The target was a HicA-family toxin from Microbacteriaceae, the toxic half of a bacterial toxin–antitoxin pair, or addiction module. Its binding site combined a helix bearing charged residues and small alanines, adjoining strands with exposed hydrophobic side chains, and nearby loops.

Target sequence: MVKEVKQREVERVLAAEGWILARTKGGHNVWKSPDGESLAIPTHGTVSPGVVRQVLKRVPGAPERWR

The starting design was an 80-residue minibinder: SRLFRAFVRRLVRVVLKYVSDRAGRRRALRAAGSVSEKESPGYVVYKQLDAVDKYLSDEDWNKLVRELNQAAMDYMAANQ

A model of the two together, with the target as the first chain:
């Protein structure tokens, strides 16, 4: 079962996988992959399981322990 | 190259603006010395963030992430 994850931990993973923070919009950080995909990460400290599932789906290097 | 070295110096300058702890600053400098132009700019940013993560408040983390990623975007634009 996917649980919430701290914002900093999610963003560290995105950075490690080569994503770049392109802008902040509406309380979210919008990250871009080298392939042009976008992910919006909430900036209020934690990331809901729904968003974590999107990271797991789109970011192959995301930690298995988040599942 | 000169552009890559300038990029790395900018990252360090920005990090030292937010990290005052002597051990944290030492870690930032060591991370900057370990980077290669062959690594992606995003990963070079990550090495800095990883080196200083425990020395940052959540608020400063958000500011640092934005500033370091802007440096990476500027470097990529100039290095085309």
């Amino acid at each position: 079962m996917v649980k919430e994850v701290k914002q900093r931990e999610v963003e560290r993973v995105l950075a490690a996988e080569g994503w770049i923070l392109a802008r902040t919009k509406g309380g979210h950080n919008v990250w871009k992959s080298p392939d042009g995909e976008s992910l919006a990460i909430p900036t209020h400290g934690t990331v809901s399981p729904g968003v974590v599932r999107q990271v797991l789906k789109r970011v192959p290097g995301a930690p298995e322990r988040w599942r | 190259s000169r552009l890559f070295r300038a990029f790395v110096r900018r990252l360090v300058r920005v990090v030292l603006k937010y990290v005052s702890d002597r051990a944290g600053r030492r870690r930032a400098l060591r991370a900057a010395g370990s980077v290669s132009e062959k690594e992606s700019p995003g990963y070079v940013v990550y090495k800095q963030l990883d080196a200083v993560d425990k020395y940052l408040s959540d608020e400063d983390w958000n500011k640092l992430v934005r500033e370091l990623n802007q440096a990476a975007m500027d470097y990529m634009a100039a290095n085309q």

The binder's third helix, the following loop and the start of its fourth helix faced the target helix around R8, E11, R12, A15 and A16. The rest of the fourth helix ran across target strand residues I20, L21, A22 and W31. All structures and binding outcomes here were computed, and none was measured. Each design was compared with the reference, the best design up to that point, which was initially the starting sequence.

## Design 1: D58E/R66E

Both mutations lay in the binder's fourth helix, where D58 formed a salt bridge with target R8, and R66 touched target L21 and hydrogen-bonded to T24. The design scored far below the reference. No reliable binding pose emerged, but lengthening one side chain and reversing the other's charge may have disturbed these polar contacts.

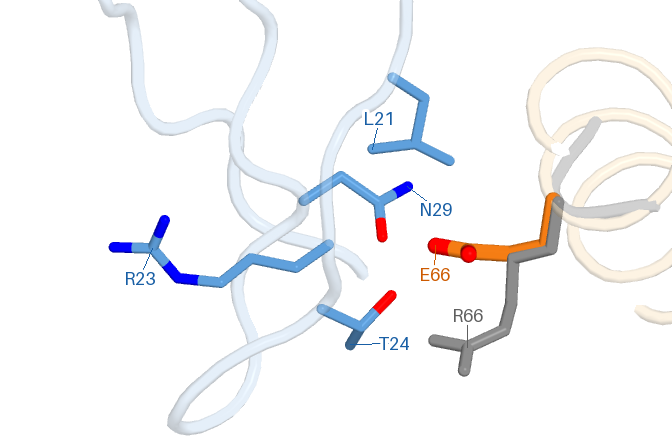
R66E overlaid on the reference pose, with the old side chain gray, the new one orange, and target L21, R23, T24 and N29 blue. Dashes in these pictures mark polar contacts in a single prediction; a bond that most other predictions lack is treated as absent in the text.

## Design 2: D53Y/N69I

Binder loop residue D53 held target R8 through a salt bridge and a backbone hydrogen bond. Binder N69 lay against target I20 and L21 and hydrogen-bonded to the L21 backbone. Predicted binding was reduced, and the pose became uncertain. Tyrosine lacks aspartate's charge, and an isoleucine side chain cannot hydrogen-bond, so either could have contributed.

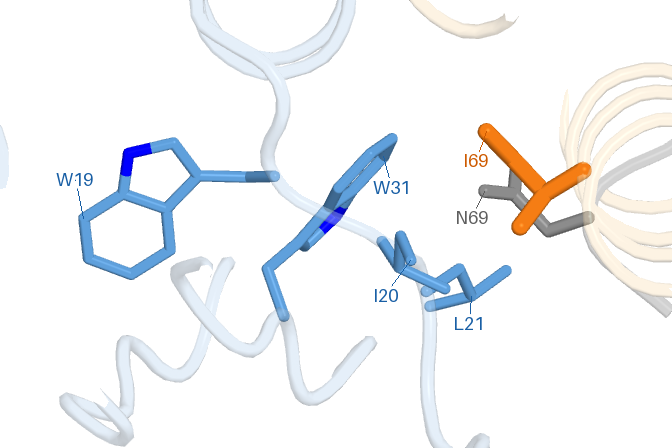
N69I beside target W19, I20, L21 and W31.

## Design 3: D58W/N62A

These mutations replaced binder D58, paired with target R8, and binder N62, hydrogen-bonded to target Q7. The result was expected to be a much weaker binder and could not be placed with confidence. Alanine cannot make the bond to Q7, though its effect was inseparable from that of the bulky tryptophan.

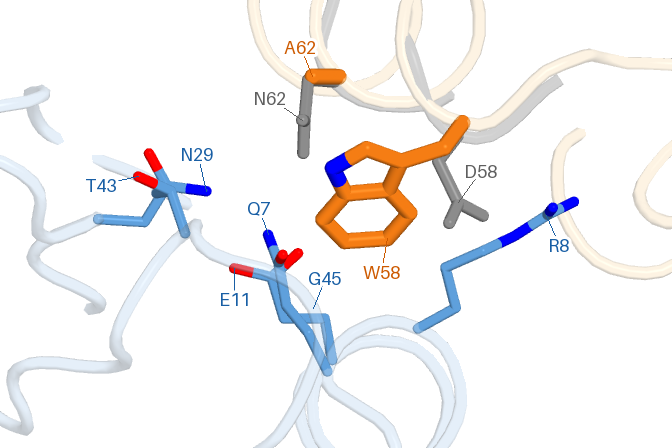
D58W/N62A overlaid on the reference pose near target Q7, R8, N29 and G45.

## Design 4: S57E/N69V

Binder S57, in the loop, only grazed target R8, whereas N69 bonded to the backbone of target L21. Predicted binding was sharply reduced, with no dependable pose. Valine, like isoleucine, has no polar group to offer a strand backbone, which suggested that hydrophobic contact alone might not suffice at position 69.

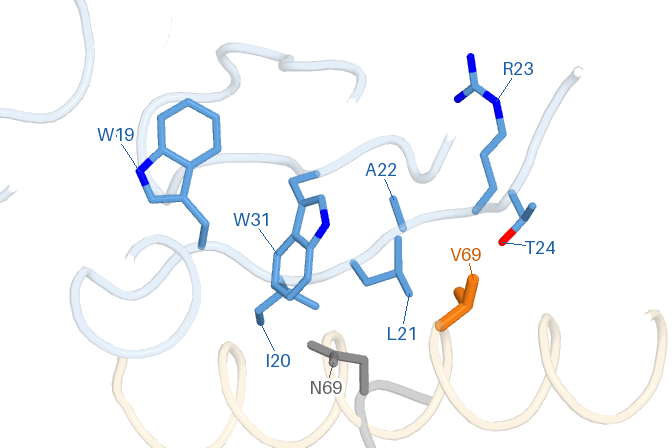
N69V overlaid on the reference pose near target I20, L21, A22 and W31.

## Design 5: Y43D/D50E

In the binder's third helix, Y43 brushed target A15 and A16, and D50 formed a salt bridge with target R12. This pair scored far below the reference and left the interface unresolved. A charge beside the nonpolar alanines may have been costly, or the longer glutamate may have met R12 poorly.

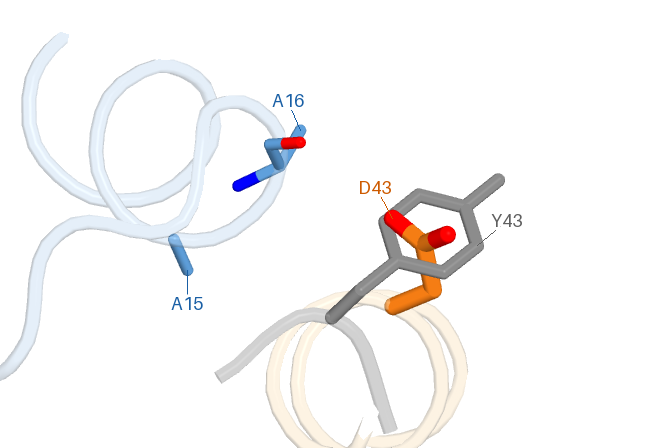
Y43D beside target A15 and A16.

## Design 6: D50G/D53Y

Binder D50 and D53, the acidic partners of target R12 and R8 respectively, both became neutral. The design was expected to be a weaker binder, and its placement was uncertain. Lost attraction to the arginines was one plausible cause, and glycine's tendency to loosen helices was another.

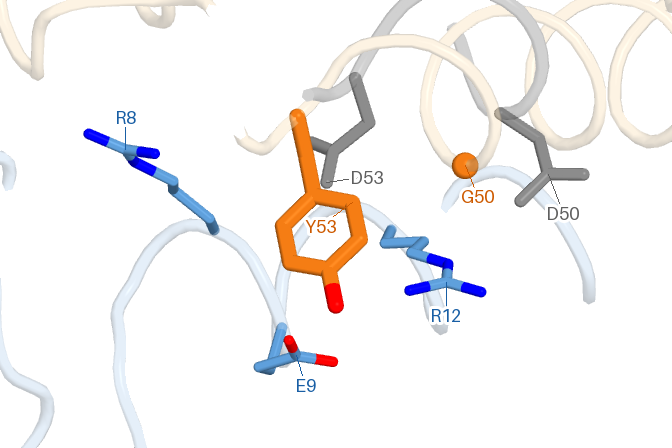
D50G/D53Y near target R8, E9 and R12.

## Design 7: Y43Q/M73E

Binder Y43 made only glancing contact with target A15 and A16, while M73, in the fourth helix, rested on target A22. Predicted binding was greatly reduced. No trustworthy pose was available, but both replacements were more polar and probably ill suited to alanine, whose methyl group offers no hydrogen bond or countercharge.

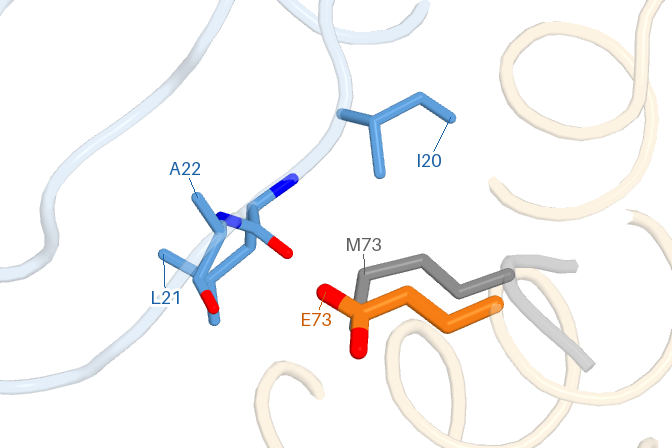
M73E beside target I20, L21 and A22.

## Design 8: L56Q/W61Q

Binder L56 made a backbone hydrogen bond to target R8, and W61 lay across target R8, E11 and R12. The double glutamine design scored far below the reference and had no settled pose. Charged side chains have hydrocarbon stems against which a broad ring can lie, and glutamine likely could not replace that surface.

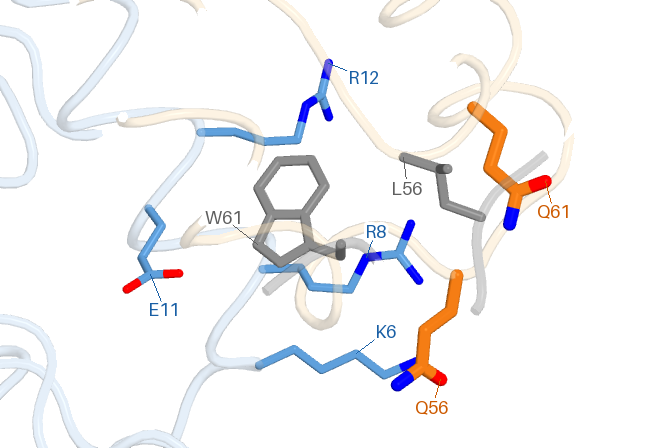
L56Q/W61Q overlaid on the reference pose near target K6, R8, E11 and R12.

## Design 9: D58E/R66L

Binder D58, the partner of target R8, again became glutamate, while R66, which contacted target L21 and T24, became leucine. Predicted binding was reduced, though less severely than in design 1, and the pose was again unreliable. Those two designs differed only at position 66, so leucine seemed better tolerated there than glutamate, perhaps because target L21 is hydrophobic.

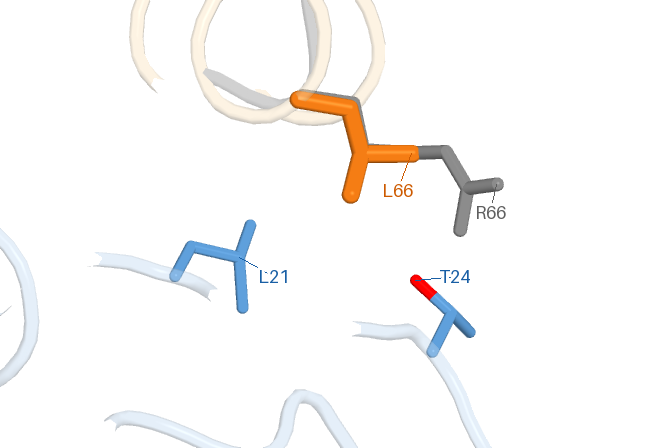
R66L beside target L21 and T24.

## Design 10: Q48I/N69S

Binder Q48, in the third helix, had no lasting target contact. Binder N69 touched target I20 and L21 and bonded to the L21 backbone. The design scored far above the reference and replaced it, carrying both mutations forward.

S69 kept the hydrogen bond and contact with L21, I48 still did not engage the target, and binder R66 lost its bond to target T24. These contacts did not explain the gain. Serine may have made the same bond with less crowding, or isoleucine may have stabilized the binder's fold; neither was tested alone.

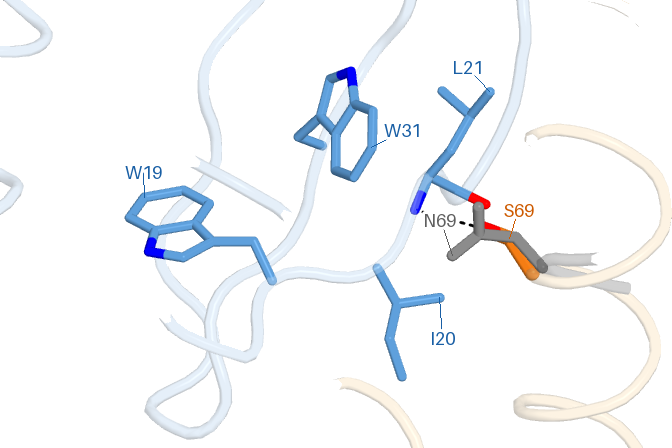
N69S beside target W19, I20, L21 and W31.

## Design 11: Y46M/L56E

Binder Y46 covered target A15 and A16, and L56 made its backbone bond to target R8. Against the new reference, predicted binding was greatly reduced, and no clear pose remained. Methionine may have covered the alanines less well than a flat ring, while glutamate could have unsettled the loop.

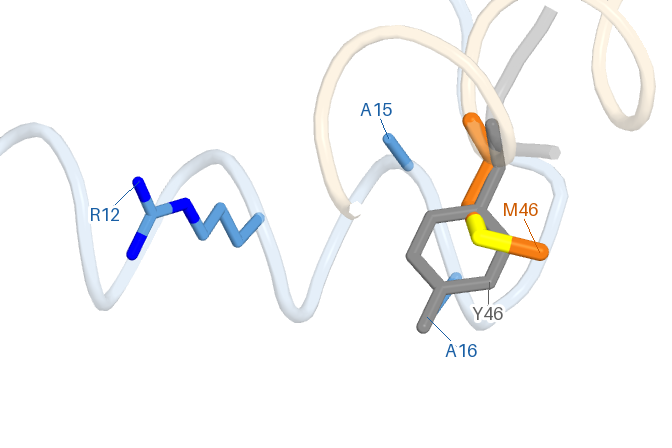
Y46M near target R12, A15 and A16.

## Design 12: L49S/S69R

Binder L49 had no persistent contact with the target, while S69 bonded to the backbone of target L21. This variant was expected to be a much weaker binder. Its contacts could not be established, but arginine may have been too long beside the strand, and losing leucine may have weakened the binder's own packing.

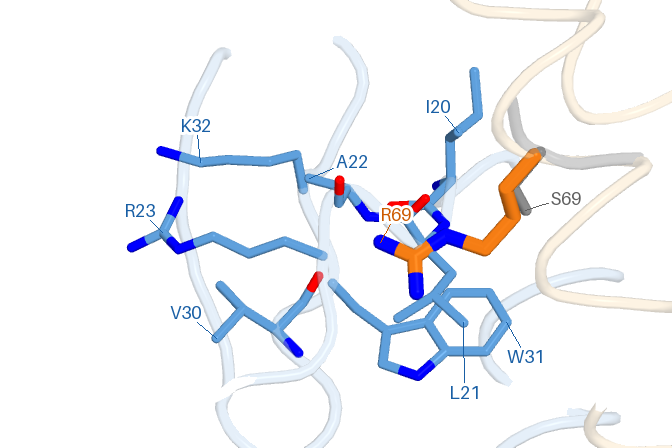
S69R overlaid on the reference pose near target I20, L21, R23 and W31.

## Design 13: W61F/S69N

Binder W61, which spanned target R8, E11 and R12, became a smaller aromatic, and S69, at target L21, reverted to asparagine. The design scored far below the reference, without a credible pose. The reversion may have undone the earlier gain, so the drop could not be assigned to phenylalanine alone.

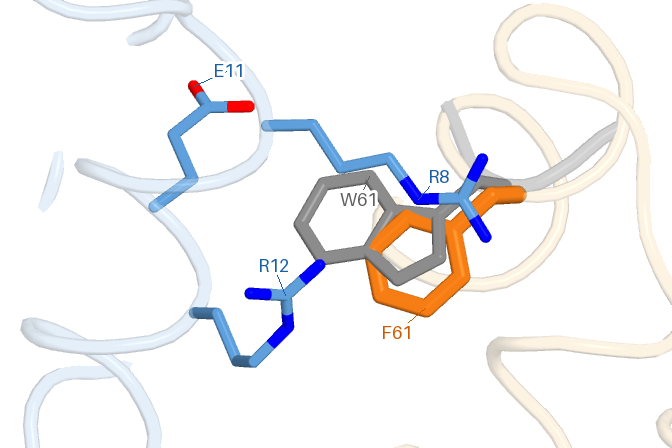
W61F overlaid on the reference pose near target R8, E11 and R12.

## Design 14: W61E/M76W

Binder W61 lay on the target helix at R8, E11 and R12, and M76 touched target I20. Predicted binding was sharply reduced and the pose was undefined. Glutamate might attract the arginines, but it lacks the ring's surface and could repel E11. Tryptophan may also have crowded I20.

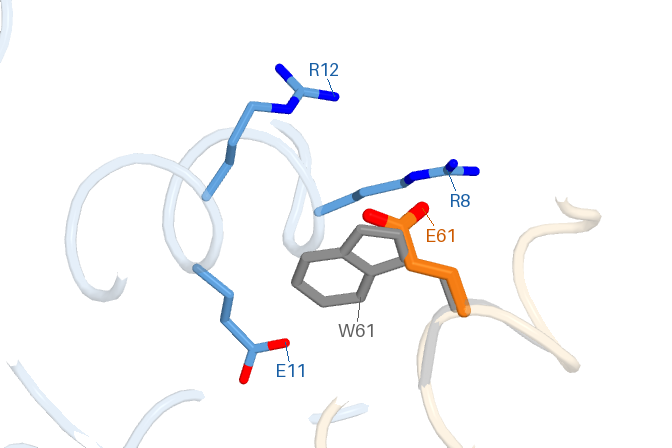
W61E overlaid on the reference pose beside target R8, E11 and R12.

## Design 15: R66H/S69D

Binder R66 and S69 both touched target L21, with serine also bonding to its backbone. A much weaker binder was predicted, with no reliable placement. Aspartate is costly to bury and, unlike serine, normally cannot donate a side-chain hydrogen bond, although histidine could also have contributed.

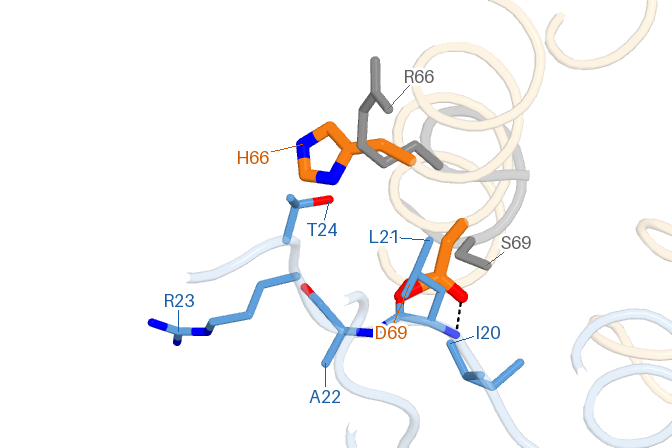
R66H/S69D beside target I20, L21, A22, R23 and T24.

## Design 16: D53E/V65W

In the reference, binder D53 formed salt bridges with both target R8 and R12, and V65 nestled against target L21 and W31. The variant scored far below it. The new contacts were uncertain, but since glutamate preserved the charge, crowding by tryptophan in a valine-sized space seemed the likelier cause.

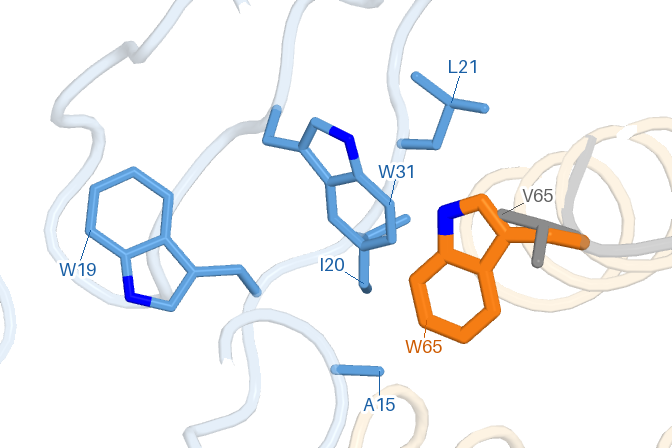
V65W overlaid on the reference pose near target A15, W19, L21 and W31.

## Design 17: M73Q/A78E

Late in the binder's fourth helix, M73 rested on target A22, while A78 had no consistent target contact. Predicted binding was greatly reduced. Q73 hydrogen-bonded to the backbone of target L21 in place of the A22 contact, and E78 found no stable partner. The new bond may not have repaid the lost hydrophobic packing, though an effect of E78 remained possible.

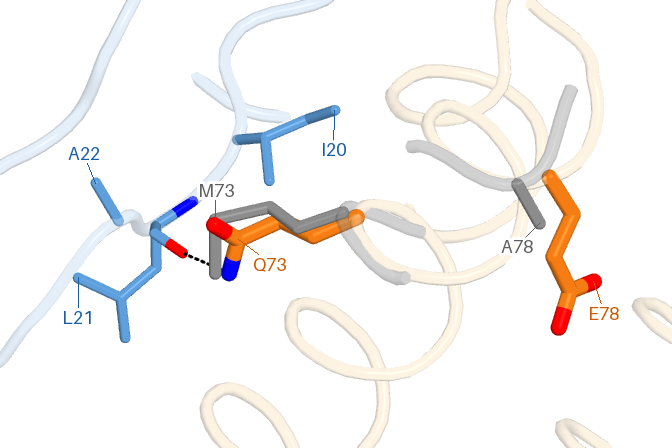
M73Q/A78E with target I20, L21 and A22.

## Design 18: D53W/D58Y

Aromatic residues replaced binder D53, salt-bridged to target R8 and R12, and D58, salt-bridged to R8. Predicted binding was improved, and this design became the reference with both mutations retained.

W53 kept the backbone bond to target R8 and lay against R8 and R12, while Y58 contacted target R8 and G45. Binder W61 and N62 gained hydrogen bonds to target E11 and N29 respectively, and binder D50 paired with target R12, as it had at the start. Rings can pack against arginine's stem and flat charged tip, which may have outweighed the lost salt bridges. Earlier designs containing D53Y or D58W had scored lower, so the particular ring or its accompanying mutation probably mattered.

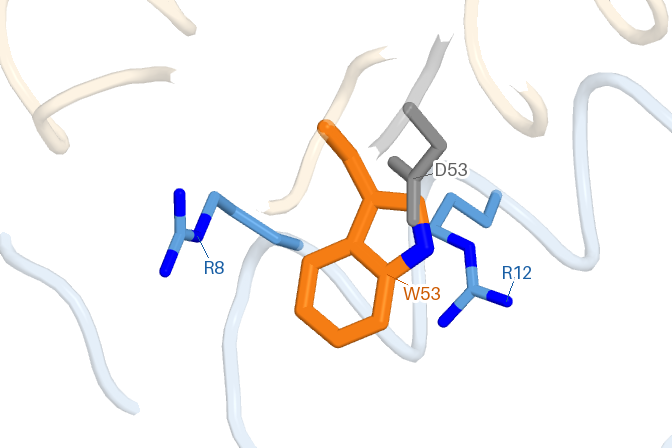
D53W beside target R8 and R12.

## Design 19: Y58D/W61F

Binder Y58, against target R8 and G45, reverted to aspartate. Binder W61, which covered target R8, E11 and R12 and now bonded to E11, became phenylalanine. The design scored far below the reference and gave no convincing pose. Less aromatic surface around R8 was a likely cause, as was losing the tryptophan NH that can bond to glutamate.

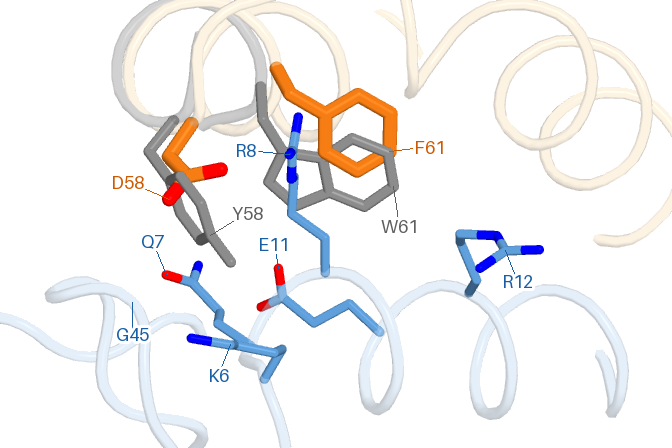
Y58D/W61F overlaid on the reference pose near target R8, E11, R12 and G45.

## What the predictions favored

The best design overall was design 18, carrying Q48I/D53W/D58Y/N69S. It had a confidently modelled interface and was expected to be a much stronger binder than the start.

Final sequence: SRLFRAFVRRLVRVVLKYVSDRAGRRRALRAAGSVSEKESPGYVVYKILDAVWKYLSYEDWNKLVRELSQAAMDYMAANQ

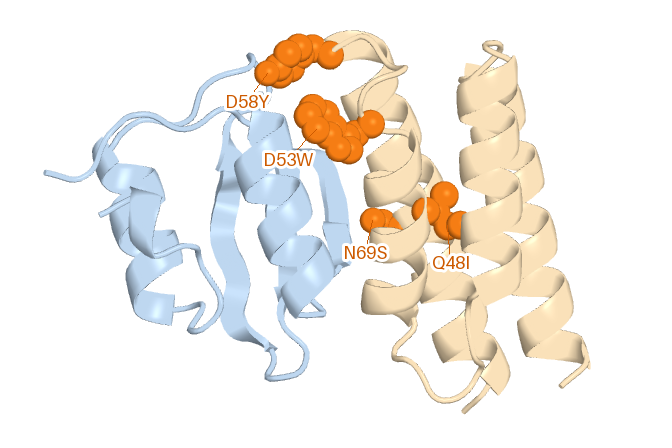
The final complex, with the target pale blue, the binder pale orange, and side chains that differ from the start as orange spheres.

Around target R8 and R12, the predictions favored aromatic packing from binder W53, Y58 and W61, supported by a salt bridge from D50 and backbone bonds at positions 53 and 56. Binder Y43 and Y46 covered the target helix's alanines, and N62 supplied hydrogen bonds to target Q7, N29 and the T43 backbone. Along the target strands, the favored binder residues were a compact hydrophobic V65 against L21 and W31, a small neutral S69 bonded to the L21 backbone, and nonpolar M73 and M76 over the I20 and A22 patch.

The predictions argued against replacing binder W61, adding bulk at 65, placing charged or purely hydrophobic side chains at 69, or making 43 or 73 more polar. Because mutations came in pairs, these preferences were better supported as combinations than as rules for single positions.